# Substitutions in a minibinder against an Aculeata COX assembly mitochondrial protein

Target: MRIMTKTEMTVPWKGGPHDLGDPDDKSLRKVEKDVLIPQIMRDRAKTEKCVQEVEEFTECCKKTYILMPFQCKAQNTALVDCLTKWYNDSTFQEECKEQYLNERSQYRRTGIPQRSKFSRMQSNT

Starting binder: NRVERLIRSQEDAADRIEERARARGGESRARLLALIAAYRASLEELKRQYEEIRRRGGRNAGQVLETLEDRLRLVFSHFLEEVRRIQ

Predicted starting complex, target first:
């Protein structure tokens, strides 16, 4: 952990050190609320929360191939239900929001994007 | 609409593949036409599910549509793979 110098604690302008926006700002623009954070939520729900449902759906798709729209309805329903549950979970929403804000803050401080597809939308310029 | 454009693109591709299949002869033609019919049935079922999502709407419609788009792409990928195997 690094102890901040007096100069580093007083960012001299709202544009931040790389003119990408204030790294300490916690406000969210509409695109961040409606597009970027939901993308993080969907990705994390699939890889962290609904792992079994993803695996069962994937196995069904491999087995049924072209006929999976007919034969994997139950597995698809289970996956969608799990994803919907976590999308509406307030603790999970807050975790993903905080992750997004941390990544945006790091980008604004360093000029180095965490997710290249997000960088243009994370700048406040 | 992105999902609707994807569906139309896949229908167009199936039309072109069917045209080429009808120019073939023998067992290969019959196998390709049966495969195309199976794919079209599955595409129609996914289109029906798309319309249901649109009719219902809801706060999570975007997440449900993303899962549908993934399925559209996967079924088409399987279809193309099977077409290649029959050649």
């Amino acid at each position: 952990m690094r102890i901040m110098t007096k100069t580093e604690m007083t960012v001299p302008w709202k544009g931040g050190p790389h003119d990408l926006g204030d790294p300490d700002d916690k406000s969210l623009r509409k695109v961040e609320k409606d597009v970027l954070i939901p993308q993080i939520m969907r990705d994390r729900a699939k890889t962290e929360k609904c792992v079994q449902e993803v695996e069962e759906f994937t196995e069904c798709c491999k087995k049924t191939y072209i006929l999976m729209p007919f034969q994997c309805k139950a597995q698809n329903t289970a996956l969608v239900d799990c994803l919907t549950k976590w999308y509406n979970d307030s603790t999970f929403q807050e975790e993903c929001k905080e992750q997004y804000l941390n990544e945006r803050s790091q980008y604004r401080r360093t000029g180095i994007p965490q997710r290249s597809k997000f960088s243009r939308m994370q700048s406040n310029t | 609409n992105r999902v609707e454009r994807l569906i139309r693109s896949q229908e167009d591709a199936a039309d072109r593949i069917e045209e080429r299949a009808r120019a073939r002869g023998g067992e290969s033609r019959a196998r390709l036409l049966a495969l195309i019919a199976a794919y079209r049935a599955s595409l129609e079922e996914l289109k029906r599910q798309y319309e249901e999502i649109r009719r219902r709407g809801g706060r999570n419609a975007g997440q449900v549509l993303e899962t549908l788009e993934d399925r559209l792409r996967l079924v088409f990928s399987h279809f193309l793979e099977e077409v290649r195997r029959i050649q």

The site on this COX assembly protein combines a hydrophobic stretch from Y65 to F70 with helical surfaces bearing F57, V80 and the basic R42, K46 and K73. The 87-residue binder faces it with helices 2 and 3. Below, residues belong to the binder unless marked as the target's.

All structures and binding changes are computed, not measured.

## E45M/H78T

E45, in helix 2, touches target P69 and F70 and forms a salt bridge with target K73. H78, in helix 3, hydrogen-bonds to the backbone of target Y65. E45M/H78T greatly weakens predicted binding. No reliable pose emerges, possibly because polar anchors are lost.

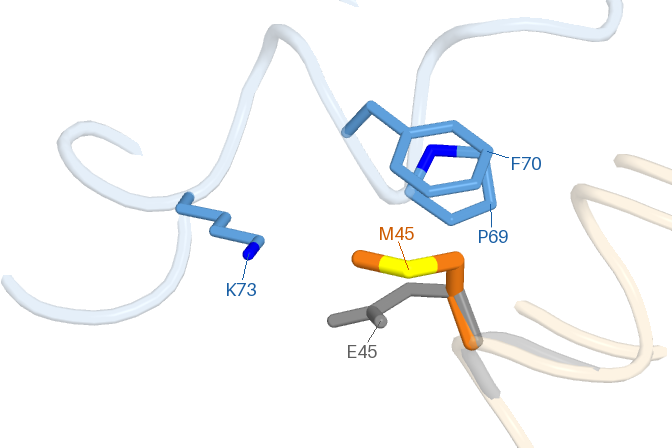
E45M overlaid on the earlier pose near target P69, F70 and K73, with the old side chain gray, the new orange and the target blue. Here and below, any dashes link polar atoms that lie close in one sampled model; the text counts only contacts that most of the models share.

## L46F/E82K

L46, in helix 2, rests against target P69, and E82, in helix 3, against target Y65. The variant's predicted affinity comes out far behind the incumbent's. Its placement is uncertain, leaving added bulk and charge reversal both suspect.

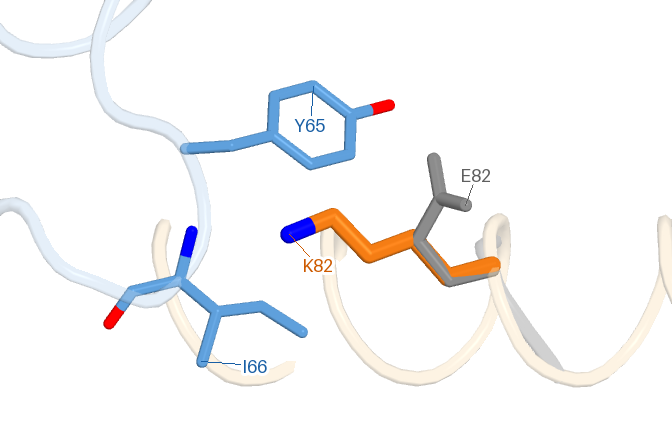
E82K overlaid on the earlier pose near target Y65 and I66.

## R20A/L46F

The same substitution beside target P69 now accompanies removal of R20, a helix 1 side chain without lasting target contact. The pair produces much looser predicted binding and no dependable pose. The repetition suggests that phenylalanine is too large here.

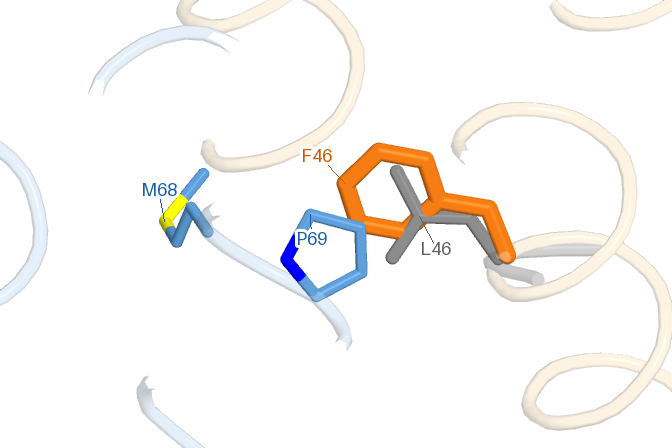
L46F beside target M68 and P69.

## G62F/R71M

In helix 3, G62 makes no regular contact, while R71 lies against target F57 and M68 and hydrogen-bonds to target N76. G62F/R71M greatly strengthens predicted binding and becomes the incumbent.

M71 keeps those neighbours without the hydrogen bond, F62 finds no steady partner, and R56 gains a salt bridge to target D81. Methionine plausibly suits this hydrophobic patch better than a charge, though replacing glycine may also stabilize the helix.

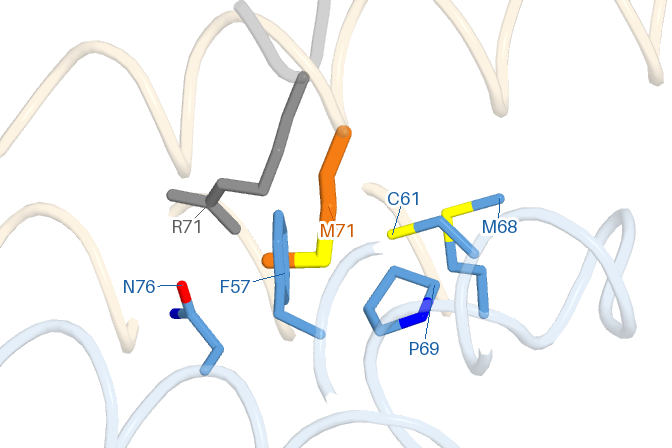
R71M among target F57, M68 and N76.

## L35Y/M71L

L35, in helix 2, touches target I66, and M71 meets target F57, M68 and N76. Predicted affinity comes out about even, so the incumbent stays. Y35 keeps its partner, while in a shifted pose L71 meets target K46, V54 and F57. Leucine apparently offers comparable hydrophobic contact.

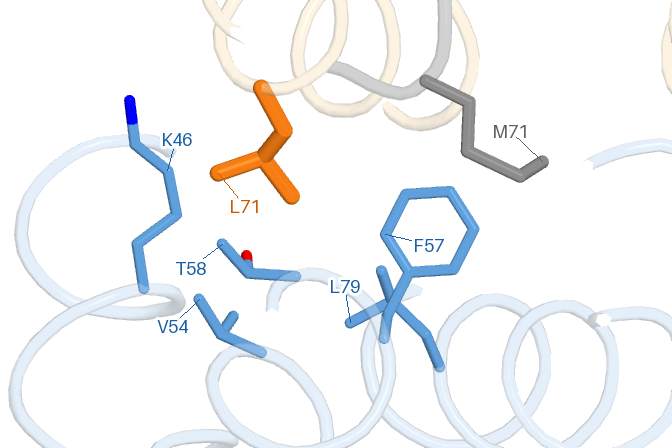
M71L near target K46, V54 and F57, with the old binder overlaid on the new pose.

## E45D/E66I

E45 pairs with target K73, and E66, in helix 3, with target R42. E45D/E66I produces far looser modelled binding. No pose is trustworthy, but isoleucine cannot form a salt bridge, which may contribute.

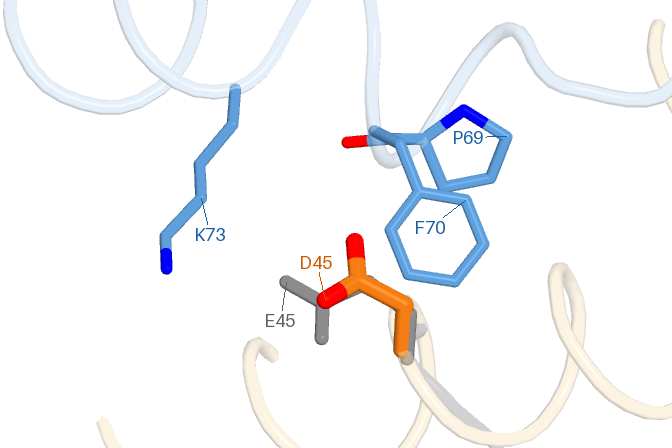
E45D overlaid on the earlier pose near target P69, F70 and K73.

## Y39F/E45K/E82K

Y39, in helix 2, grazes target I66, E45 pairs with target K73, and E82 currently lacks a steady partner. The substitutions sharply weaken predicted binding. The pose is unresolved; turning two acids into lysines probably suits this basic site poorly.

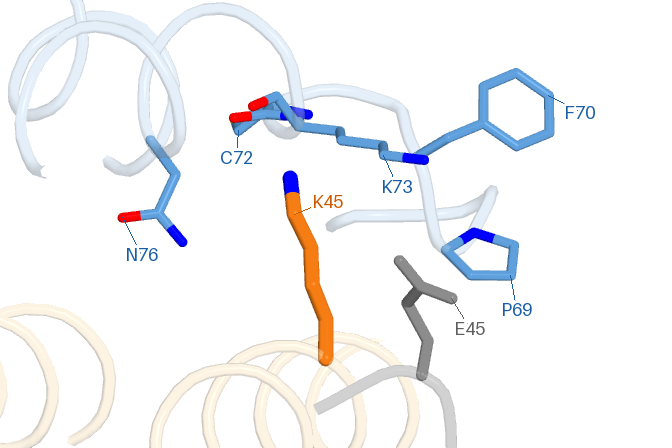
E45K near target P69, F70 and K73.

## A41I/R56K

In helix 2, A41 touches target F70 and R56 pairs with target D81. Computed affinity comes out far behind. The binder docks differently, with I41 against target K46, V54 and F57 and K56 disengaged. The original arrangement may lack room for isoleucine.

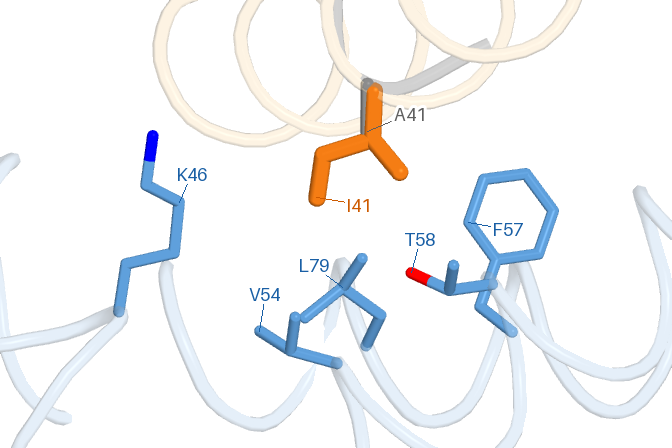
A41I near target K46, V54 and F57, with the old binder overlaid on the new pose.

## A38R/E45D/I53V

Along helix 2, A38 brushes target I66 and L67, E45 pairs with target K73, and I53 touches target V80. The design produces roughly equivalent predicted binding and is set aside.

R38 makes little contact and V53 none that lasts, but D45 retains the salt bridge. A shorter acid thus seems acceptable, pointing to E66I in the earlier loss.

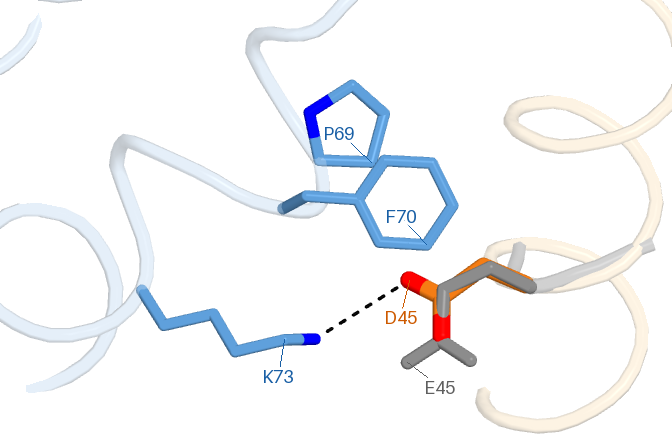
E45D near target F70 and K73, with the old binder overlaid on the new pose.

## E66L/V75Y

E66 pairs with target R42, while V75, in helix 3, nestles against target I66, M68 and P69. E66L/V75Y greatly weakens predicted binding, leaving no credible pose. A lost charge pair, crowding by tyrosine, or both could be responsible.

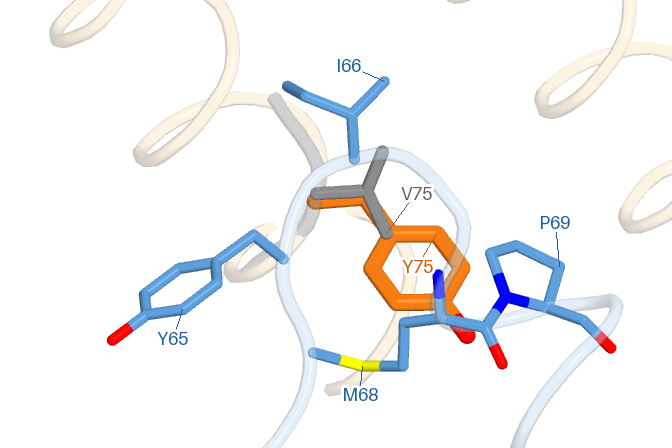
V75Y overlaid on the earlier pose near target I66, M68 and P69.

## T67V/H78A

In helix 3, T67 touches target F57 and L79 and hydrogen-bonds to target N76, while H78 leans on target Y65. Predicted affinity comes out ahead, making this the incumbent.

V67 contacts target F57, L79 and V80, and A78 still reaches target Y65. Valine trades threonine's hydroxyl for a methyl, which probably suits these nonpolar neighbours, although neither substitution is tested alone.

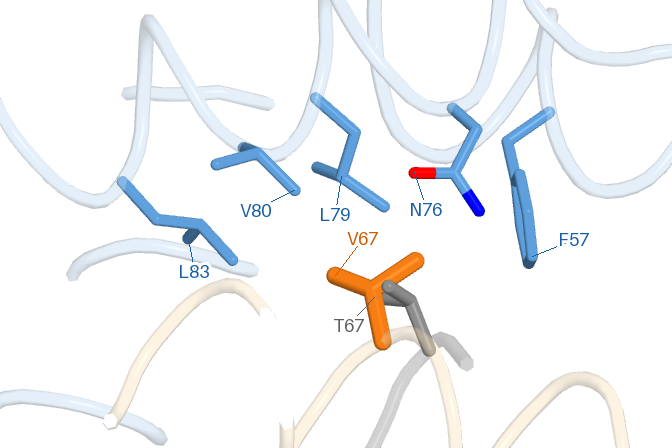
T67V among target F57, N76, L79 and V80.

## A38L/L46F

A38 skims target I66, and L46 sits against target P69. A38L/L46F produces much looser predicted binding, with no settled pose. L46F has now fared badly with three different partners, strengthening the case for crowding.

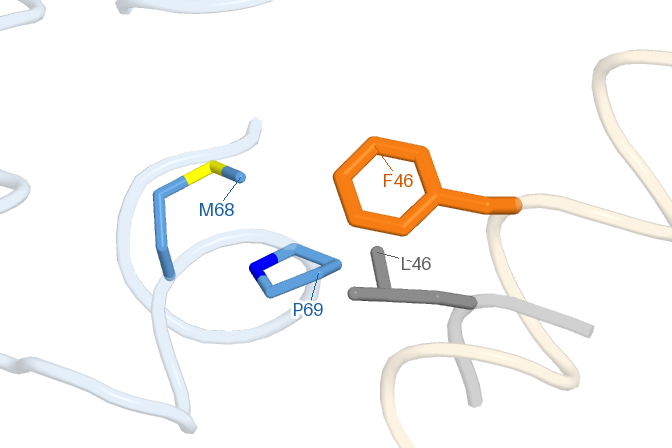
L46F beside target M68 and P69.

## L74R/E82L

In helix 3, L74 touches target C61 and M68, and E82 again meets target Y65. L74R/E82L leaves predicted binding about as it is, and the incumbent stays. Both new side chains keep those partners; arginine's aliphatic stem may stand in for leucine.

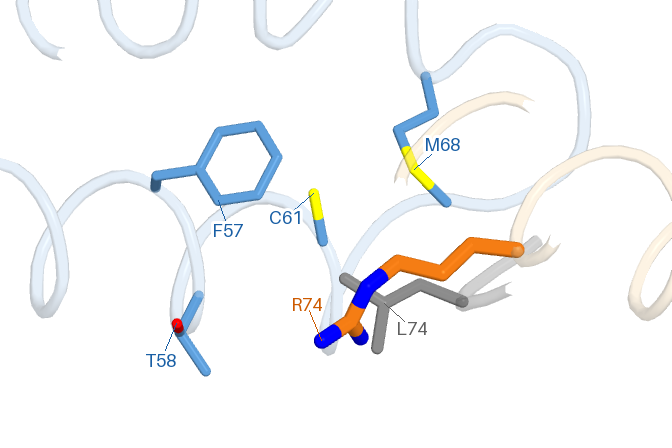
L74R near target C61 and M68.

## E45W/Q49W

E45 pairs with target K73, while Q49, a turn along, lightly touches target P69 and K73. Modelled affinity comes out far behind. The binder cannot be placed reliably, perhaps because two large rings crowd the surface and the salt bridge is gone.

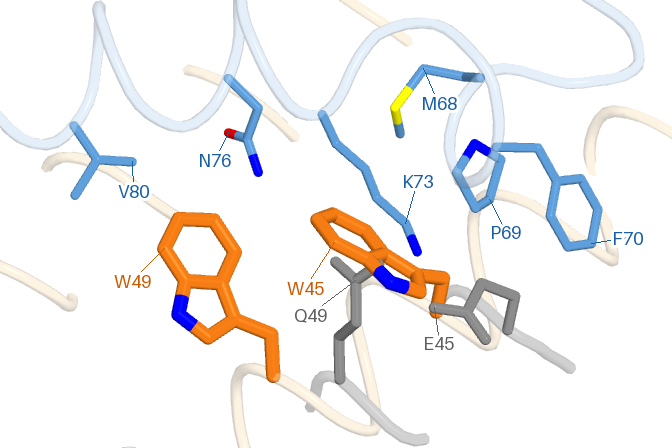
E45W/Q49W near target P69, F70, K73 and N76.

## R24A/Q63L/V64A

R24, in helix 1, has no regular target contact. In helix 3, Q63 touches target L83, T84 and Y87, and V64 just reaches target V80. The design produces tighter predicted binding and becomes the incumbent.

L63 keeps those neighbours and adds target R42, A64 settles against target V80, and loop residue N60 hydrogen-bonds to target N88. A more hydrophobic residue beside a smaller one may seat the helix more closely, but individual contributions are unresolved.

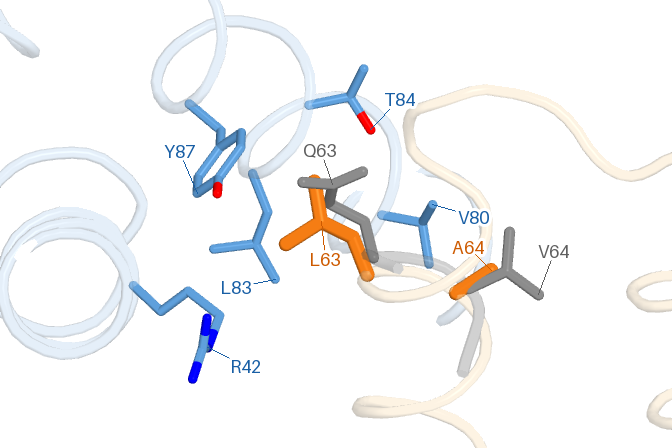
Q63L/V64A among target R42, V80, L83, T84 and Y87.

## A64V/A78L/F79V

In helix 3, A64 touches target V80, A78 meets target Y65, and F79 grazes target I66. The substitutions greatly weaken predicted binding. All three new residues contact the same partners, so local contacts do not explain the drop. F62 loses target Y87 and L63 loses target T84, hinting at a displaced helix.

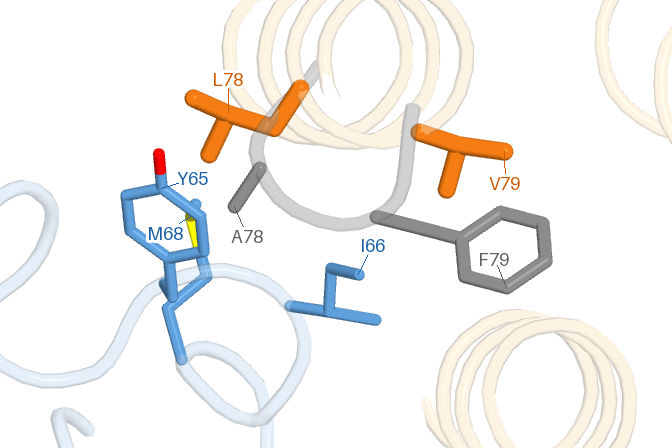
A78L/F79V near target Y65, I66 and M68.

## What this target wants from a binder

The best design carries R24A/G62F/Q63L/V64A/T67V/R71M/H78A. Its interface is confidently modelled, and its predicted binding is far stronger than the starting binder's.

Its sequence: NRVERLIRSQEDAADRIEERARAAGGESRARLLALIAAYRASLEELKRQYEEIRRRGGRNAFLALEVLEDMLRLVFSAFLEEVRRIQ

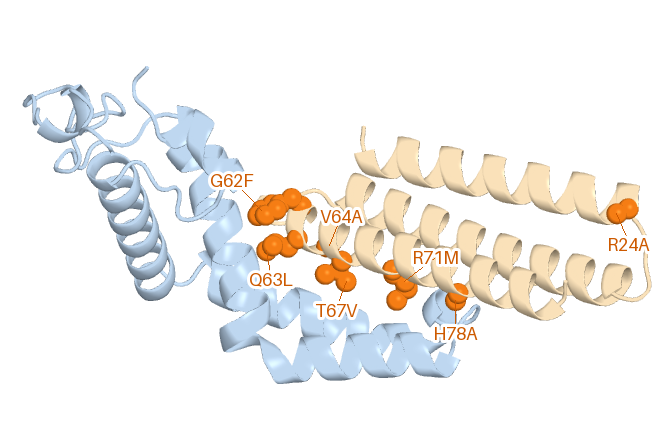
The final complex, with the target pale blue, the binder pale orange and substituted side chains as orange spheres.

The predictions favor a hydrophobic face on helix 3: F62 and L63 by target Y87, V67 by target L79, and methionine or leucine at 71 by target F57. Small residues appear to suit 64 and 78, while 74 seems more tolerant.

They also favor keeping acids opposite the target's bases: glutamate or aspartate at 45 for target K73, and E66 for target R42 and K46. D70 pairs with target K46 too, but is never varied.

Designs that remove the acid at 45 or 66, or add bulk at 41, 46, 49 or 75 against target I66 to F70, are predicted to bind much more weakly. Such changes look best avoided, though each is tested only in combination.